How a nanobody's contacts shape its modelled grip on a cupin-domain protein

A phenylalanine in a loop stands out at this site on the target, the (S)-ureidoglycine aminohydrolase cupin domain-containing protein from Planctomycetaceae bacterium. Around it lie tryptophans, isoleucines and leucines from neighbouring strands and loops, so much of the surface offered to a binder is greasy, with polar backbone groups and a few charged side chains in between. The binder is a nanobody, which meets the target through its three variable loops, CDR1, CDR2 and CDR3. Both the structures and the verdicts on each edit come from a prediction model, not from laboratory measurement.

Target sequence: MSSVTMIHAYQYDLTDFPISPDLIIEGSPKSRIWIHAQSADKKVTHGVWDCTAGRFSWEYEWDEFAVTLEGGVTITPDDGEPITTSPGSFVYFPMGLKVIWQIDEYVKKSFTLRTPQPLEL

Starting nanobody: QVQLQESGGGLVQAGGSLRLSCAASGSTGAIFTMGWYRQAPGKQRELVAAISINRDTKYANSVKGRFTISRDNAANTVYLQMNSLKPEDTAVYYCNVKVLAQGFTIEDYWGQGTQVTVSS

This is the structural model for those sequences.
Amino acid sequence: MSSVTMIHAYQYDLTDFPISPDLIIEGSPKSRIWIHAQSADKKVTHGVWDCTAGRFSWEYEWDEFAVTLEGGVTITPDDGEPITTSPGSFVYFPMGLKVIWQIDEYVKKSFTLRTPQPLEL
Amino acid sequence: QVQLQESGGGLVQAGGSLRLSCAASGSTGAIFTMGWYRQAPGKQRELVAAISINRDTKYANSVKGRFTISRDNAANTVYLQMNSLKPEDTAVYYCNVKVLAQGFTIEDYWGQGTQVTVSS
Repeated sequence: MSSVTMIHAYQYDLTDFPISPDLIIEGSPKSRIWIHAQSADKKVTHGVWDCTAGRFSWEYEWDEFAVTLEGGVTITPDDGEPITTSPGSFVYFPMGLKVIWQIDEYVKKSFTLRTPQPLEL
Repeated sequence: QVQLQESGGGLVQAGGSLRLSCAASGSTGAIFTMGWYRQAPGKQRELVAAISINRDTKYANSVKGRFTISRDNAANTVYLQMNSLKPEDTAVYYCNVKVLAQGFTIEDYWGQGTQVTVSS
């Protein structure tokens, strides 16, 4: 009677998820994404994302909860002090947040995001 | 922007088979769902089959058991194997891809369409 799904972190197949050139400030960051599951209404989406070294701007049009799995990133909000993540860091990005991402080598995170409208994958 | 190249349509006798292909290139996001729609003269465009990046499939009731959708994720190509074709399958078949774009929005891209004609 269980509807639980599970996958181990190394068993997902990440798909290229390019960052718009207009957002890139420095370097050639390459990101990838894998979607594990969505809620029934498709407003909550869970997956894994990774990215190589670079610097880019980002705006959150969703709420996002993330846990860093590998590497790390320095995130500088427009109106705040930078934070630097490492494996095990729990991070919340509220909707409307604007930030600069600085990745020195690599970062991988699990994410759970909530979009205002269903994300019809 | 995504460009779609469809192939494999044509004229076939009832009971015959065709295989449609659609290759996607130039993506600015992640291609999650690929599929086929069709439109017969005077009718609305309808879903024929769709396949997710995880290979979950969906079929119109009228084609179940006769059509098989598959995809090659490395090539960003979707295929529709159409067996036991009937005259009512005659339509223009359109490739559709759903791209997860930056900002977590979905963009739909459509092919130009390929004619499938099934003679009785």

Residues are counted straight along each chain, so the nanobody numbers need not match standard antibody schemes. The phenylalanine is the target's F17. In the starting model, the nanobody's L100 and F104, both in CDR3, lie against it. F32 in CDR1 covers the target's I33, I35 and L121, I53 in CDR2 meets T15, and I106 in CDR3 reaches L119, E120 and L121. Each trial below makes one or more edits to the reference, meaning the best design so far.

Trial 1 combines S27->T in CDR1 with Q102->R and F104->I in CDR3. S27 has no lasting contact with the target. Q102 lies against the target's W58 and its side chain hydrogen-bonds to the backbone of S20, while F104 fills a pocket-like cluster of F17, I33, W62, L113 and L119. The modelled interface deteriorates greatly, and the starting design remains the reference. The model no longer places these residues reliably, so new contacts can't be read. Isoleucine lacks the aromatic ring and some of the bulk of phenylalanine, which may weaken the cluster, but the three edits can't be separated.

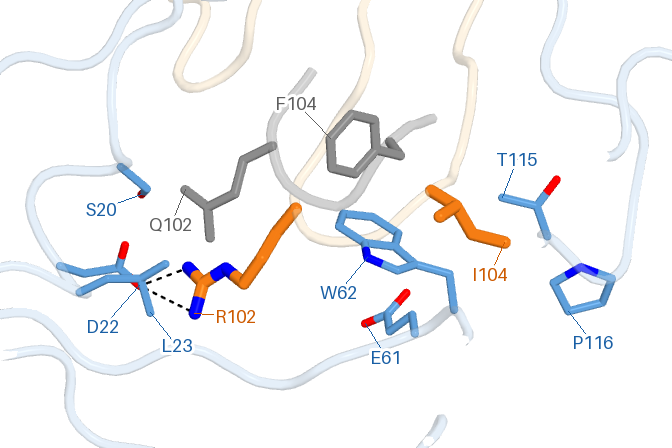
Close-up of F104->I and Q102->R near the target's S20, W62 and T115, with old side chains gray, new ones orange and the target's residues blue. Each close-up shows one of several predicted models, with close polar atoms joined by dashes; a bond that most other predictions lack is treated as absent in the text.

Trial 2 again includes F104->I, now with T28->S in CDR1 and G103->F in CDR3. T28 only grazes the target's P18 and G103 only grazes W62; F104 has the same broad contacts as before. Here too the modelled interface deteriorates, though less severely, and the reference stands. Once more there is no dependable placement to inspect. A new aromatic ring at 103 does not make up for whatever is lost, and a smaller, non-aromatic side chain at 104 is again a plausible part of the cost.

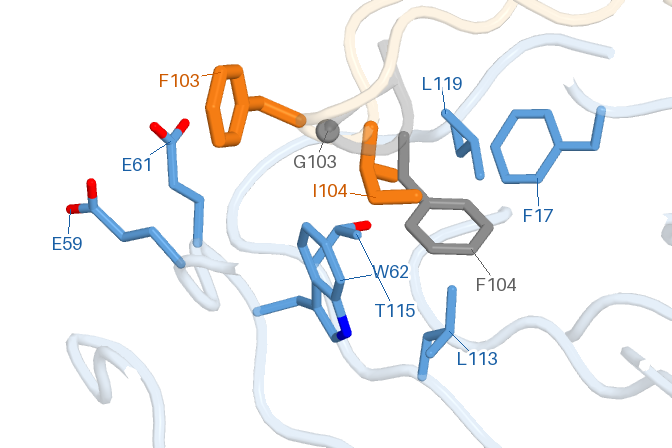
Close-up of F104->I and G103->F near the target's F17, W62, L113 and L119.

Trial 3 is a single edit, I106->V, in CDR3. I106 lies against the target's L119, E120 and L121. The modelled interface improves, and V106 is carried into the new reference. Valine, one carbon smaller but still hydrophobic, touches the same three target residues. The listed contacts therefore don't explain the gain; they show only that the shorter side chain is enough to keep them.

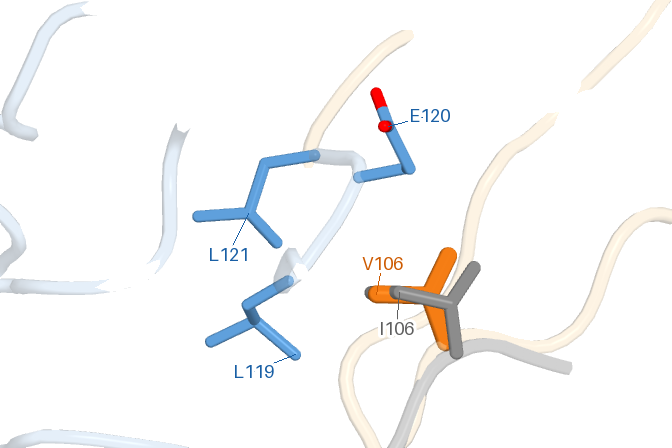
Close-up of I106->V beside the target's L119, E120 and L121.

Trial 4 edits three positions: F32->L in CDR1, and L100->G and G103->L in CDR3. In the reference, F32 rests on the target's I35 and L121, L100 on F17, L119 and L121, and G103 grazes W58 and W62. A great deterioration of the modelled interface follows, so the reference is unchanged. The new side chains have no trustworthy placement. Glycine has no side chain with which to cover the leucines and F17, which probably hurts, but the trial can't divide the loss between 100, 32 and 103.

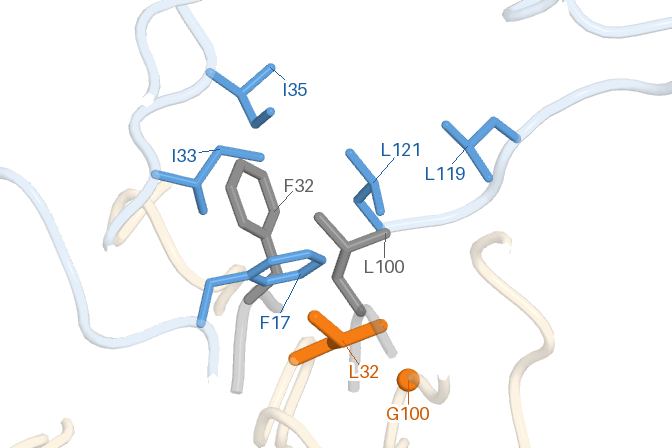
Close-up of F32->L and L100->G near the target's F17, I33, I35, L119 and L121.

Trial 5 brings together G29->K in CDR1 with L100->W and V106->R in CDR3. G29 grazes the target's P18, L100 lies on F17, L119 and L121, and V106 on L119, E120 and L121. The modelled interface deteriorates, and all three edits are dropped. The nanobody also settles in a different pose: W100 now meets W62, P118 and L119, R106 keeps only E120, and K29 finds no lasting partner. Arginine can pair with the charge of E120, yet it is a poor match for the neighbouring leucines, which may be part of the reason.

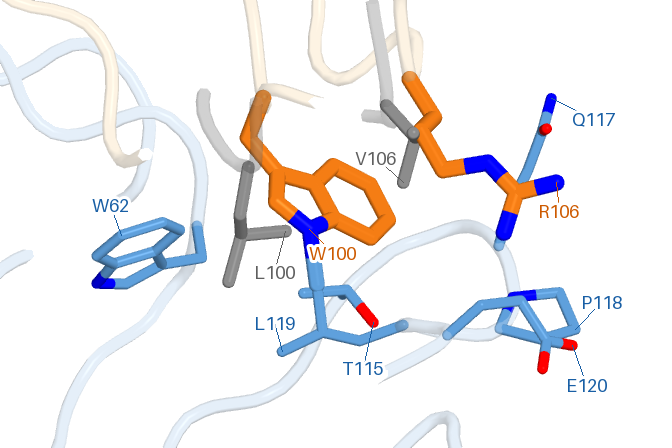
Close-up of L100->W and V106->R near the target's W62, P118, L119 and E120, with the old binder laid onto the new pose.

Trial 6 makes N54->Y in CDR2 together with Q102->S and G103->S in CDR3. N54 hydrogen-bonds through its side chain to the target's W34 and to the backbone of I35. Q102 hydrogen-bonds to the backbone of S20 and lies on S20 and W58, and G103 grazes W58 and W62. The modelled interface improves, and all three edits enter the reference. Y54 keeps the hydrogen bond to the I35 backbone and now also lies against W34 and I35. S102 keeps W58 but gives up S20, and S103 grazes W62. The added aromatic surface at 54 is a likely contributor, though the trial itself doesn't isolate it.

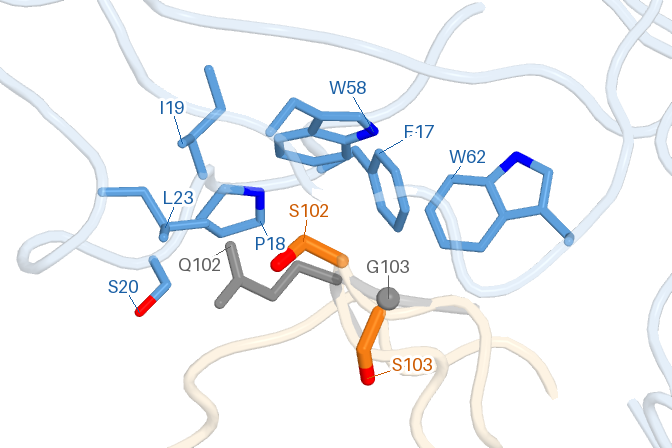
Close-up of Q102->S and G103->S near the target's P18, S20, W58 and W62.

Trial 7 stays within CDR3: A101->G, S102->Q and S103->N. A101 grazes the target's F17, S102 lies on W58, and S103 grazes W62. The modelled interface holds about level, and the reference is kept as it was. G101 still grazes F17, Q102 still lies on W58, and N103 grazes E61 as well as W62. With the contacts so little altered, a flat result is unsurprising. This stretch seems to tolerate small and polar side chains in this combination.

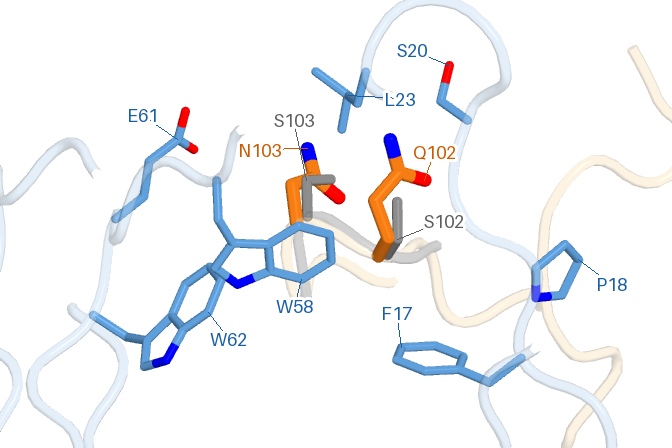
Close-up of S102->Q and S103->N near the target's F17, S20, W58, E61 and W62.

Trial 8 pairs F32->Y in CDR1 with F104->S in CDR3. F32 lies on the target's I35 and L121, and F104 on F17, I33, W62 and L113. The result is a large deterioration of the modelled interface, and the reference stays. Neither new residue is placed with confidence. Serine is small and polar, so it can't fill the greasy space that phenylalanine occupies. That is a reasonable suspicion for 104, while the share due to Y32 remains unknown.

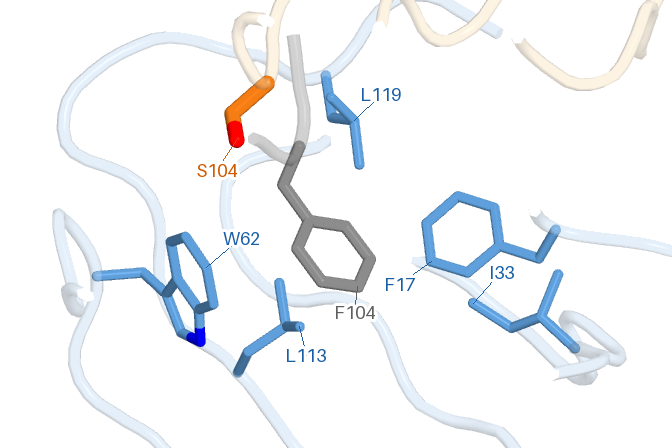
Close-up of F104->S near the target's F17, I33, W62, L113 and L119, with the variant laid onto the earlier design's pose.

Trial 9 joins A30->L in CDR1 with K98->R in CDR3. A30 grazes the target's D16 and F17, and K98 lies against L121. The modelled interface improves, and both edits are carried forward. L30 has light contact with T15, D16, F17 and I33, a wider reach than alanine had. R98 still lies on L121 and adds a side-chain hydrogen bond to that residue's backbone. More hydrophobic surface at one position and an extra polar contact at the other may both help, but they were tested only together.

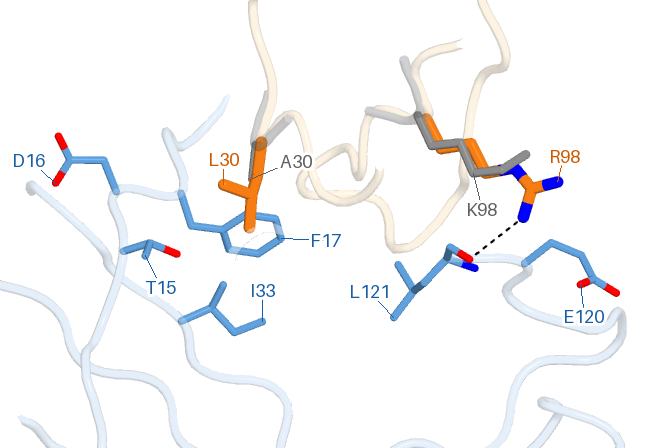
Close-up of A30->L and K98->R near the target's T15, D16, F17, I33, E120 and L121.

Trial 10 is the single edit Y54->F in CDR2. Y54 lies on the target's W34 and I35, and its side chain hydrogen-bonds to the backbone of I35. The modelled interface deteriorates greatly, so tyrosine stays. F54 still covers W34 and I35, but the hydrogen bond is gone, and the nanobody's R98 no longer lies against L121. Phenylalanine differs from tyrosine only in lacking the hydroxyl group, so the aromatic ring alone appears not to be enough here.

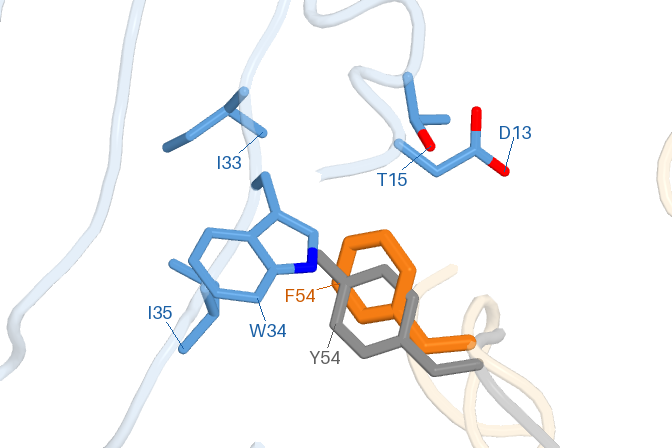
Close-up of Y54->F near the target's D13, T15, I33, W34 and I35.

Trial 11 edits A101->Y, S102->N and D108->H, all in CDR3. A101 grazes the target's F17; S102 has light contact with F17, P18, S20, W58 and W62; D108 has no lasting contact. The modelled interface improves, and the three edits join the reference. N102 now lies firmly against F17 and W58, and its side chain hydrogen-bonds to the backbone of P18. Y101 still only grazes F17, and H108 still touches nothing steadily. The contacts point towards N102, whose amide can bond where the surface offers backbone groups, but the trial doesn't prove that it alone brings the gain.

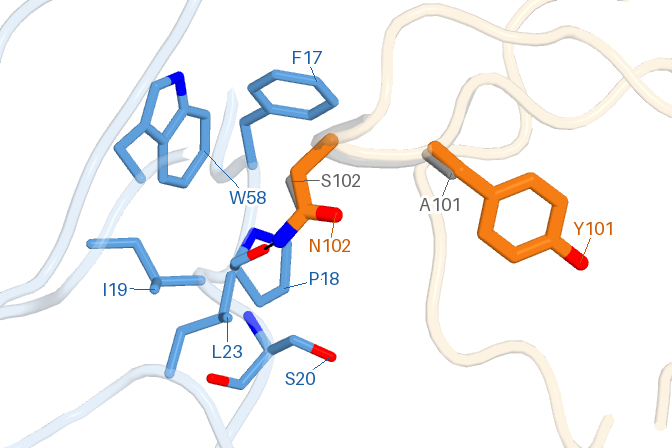
Close-up of S102->N and A101->Y near the target's F17, P18, S20 and W58.

Trial 12 changes T33->W in CDR1 and L100->W and Y101->M in CDR3. T33 grazes the target's L121, L100 lies on F17, L119 and L121, and Y101 grazes F17. The modelled interface deteriorates greatly, and the reference is retained. W100 actually touches more of the target, adding I33, W62 and L113, while W33 grazes L121 as before and M101 loses its light contact. Elsewhere, L30 gains I33, N102 gains W62, and the backbone of F104 hydrogen-bonds to E61. Against that, the F104 side chain loses F17 and I33, and N102 loses its bond to P18. One reading is that the bulky tryptophan at 100 takes space that F104 needs.

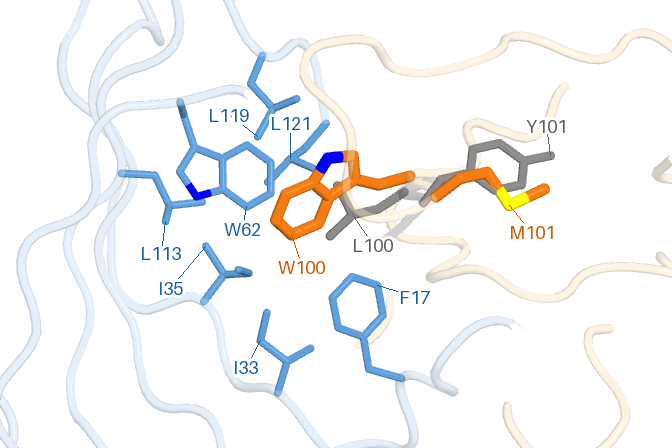
Close-up of L100->W and Y101->M near the target's F17, I33, W62, L113, L119 and L121.

Trial 13 puts valine at three places: T33->V in CDR1, I53->V in CDR2 and T105->V in CDR3. T33 grazes the target's L121, I53 lies on T15, and T105 grazes L119. The modelled interface deteriorates, and none of the valines is kept. V33 and V105 graze the same residues as before, whereas V53 now only brushes T15. The smaller side chain at 53 is the one visible loss, so it is a candidate cause rather than an established one.

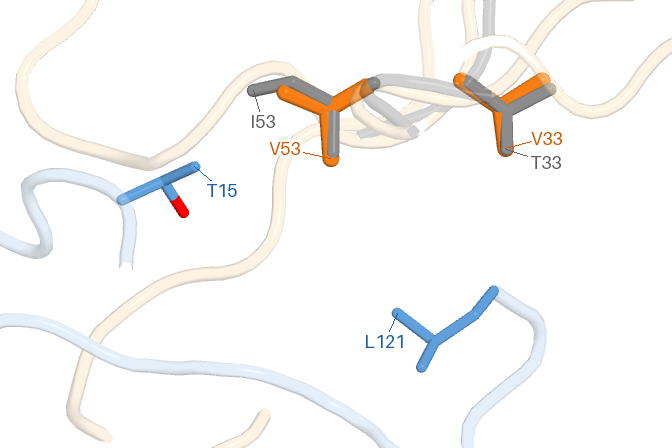
Close-up of I53->V and T33->V near the target's T15 and L121.

Trial 14 tests F32->Q alone, in CDR1. F32 lies on the target's I35 and L121. The modelled interface deteriorates greatly, and F32 remains. No reliable placement of Q32 emerges. Glutamine is polar and has no aromatic ring, a likely poor exchange beside an isoleucine and a leucine.

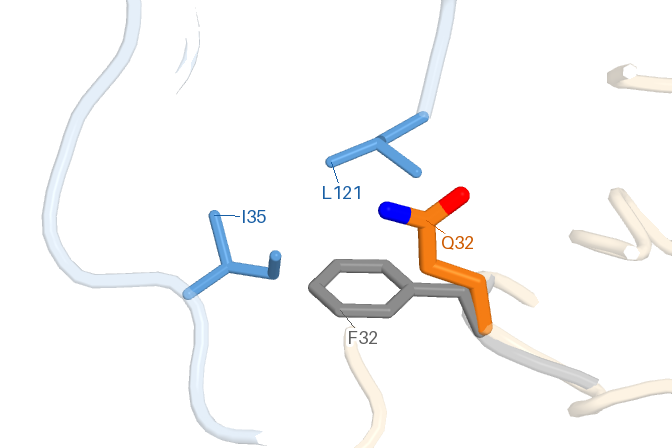
Close-up of F32->Q near the target's I35 and L121, with the variant laid onto the earlier design's pose.

Trial 15 combines Y54->H in CDR2 with Y101->S and N102->E in CDR3. Y54 lies on the target's W34 and I35 and hydrogen-bonds to the backbone of I35, Y101 grazes F17, and N102 lies on F17 and W58 and hydrogen-bonds to the backbone of P18. The modelled interface deteriorates, leaving the reference in place. H54 keeps those contacts and adds a hydrogen bond to W34, and S101 still grazes F17. E102, however, moves to S20, lying on it and bonding to its backbone, and gives up F17, W58 and P18; R98 also loses L121. The lost aromatic contacts at 102 may matter, though the edits came together.

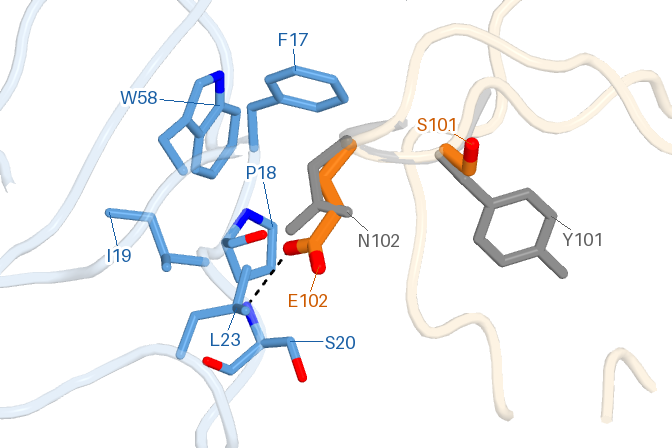
Close-up of N102->E and Y101->S near the target's F17, P18, S20 and W58.

Trial 16 makes one edit, T28->D, in CDR1. T28 has no lasting contact with the target. The modelled interface stays about where it was, and the reference is not replaced. D28 finds no steady contact either, although V106 now lies on L121. Adding a negative charge where nothing is touched makes little predicted difference.

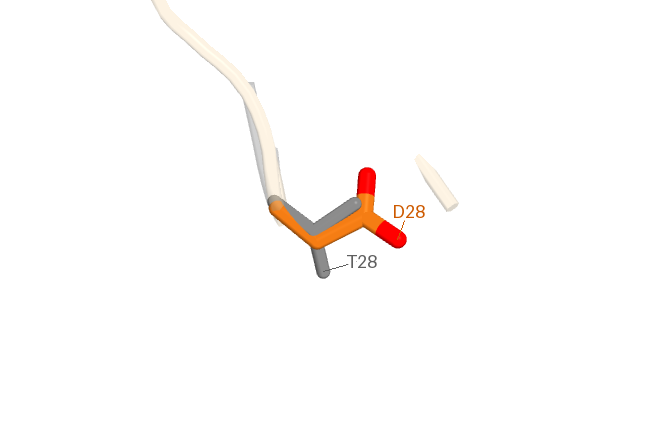
Close-up of T28->D, with no target residue close enough to be drawn.

The best design overall is the one that took shape in trial 11, and its modelled interface is far better than that of the starting nanobody. Against that start it carries A30->L, N54->Y, K98->R, A101->Y, Q102->N, G103->S, I106->V and D108->H.

Best design: QVQLQESGGGLVQAGGSLRLSCAASGSTGLIFTMGWYRQAPGKQRELVAAISIYRDTKYANSVKGRFTISRDNAANTVYLQMNSLKPEDTAVYYCNVRVLYNSFTVEHYWGQGTQVTVSS

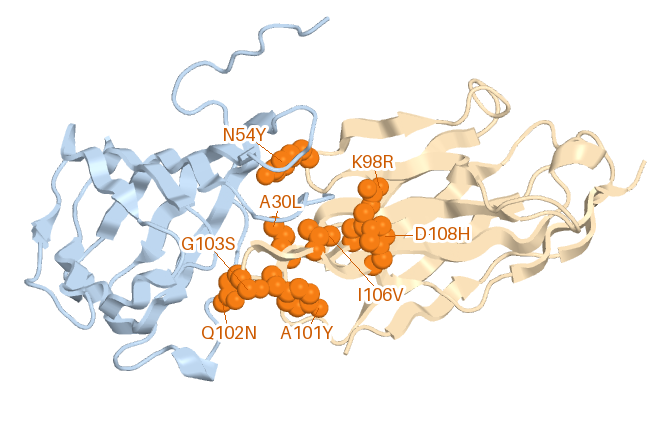
The whole final complex, with the target pale blue, the binder pale orange and the side chains that differ from the start shown as orange spheres.

What this target wants, as far as the predictions go, is a hydrophobic core with well-placed polar contacts at its edges. They favor phenylalanine at 32, against I35 and L121: glutamine alone is much worse, and leucine and tyrosine both appear in losing combinations. They also favor phenylalanine at 104, among F17, I33, W62 and L113, since isoleucine and serine appear only in trials that deteriorate, always with other edits. At 100, leucine suits F17, L119 and L121; glycine and tryptophan both fare badly in company, so neither an empty space nor extra bulk looks promising.

At 54, the predictions favor a side chain that offers both an aromatic face to W34 and I35 and a hydrogen bond to the I35 backbone. Tyrosine does both, and removing its hydroxyl is costly. At 106, a compact hydrophobic valine is favored over isoleucine, while arginine is a doubtful choice. Asparagine at 102, arginine at 98 and leucine at 30 all arrived in improving combinations and make sensible contacts, but their separate worth is untested. Isoleucine at 53 is best left alone, with the same caution. Position 28 seems to matter little. The broader warning is to avoid polar or undersized replacements in the hydrophobic core, and not to count contacts alone: a larger side chain can touch more of the target and still leave the predicted interface worse.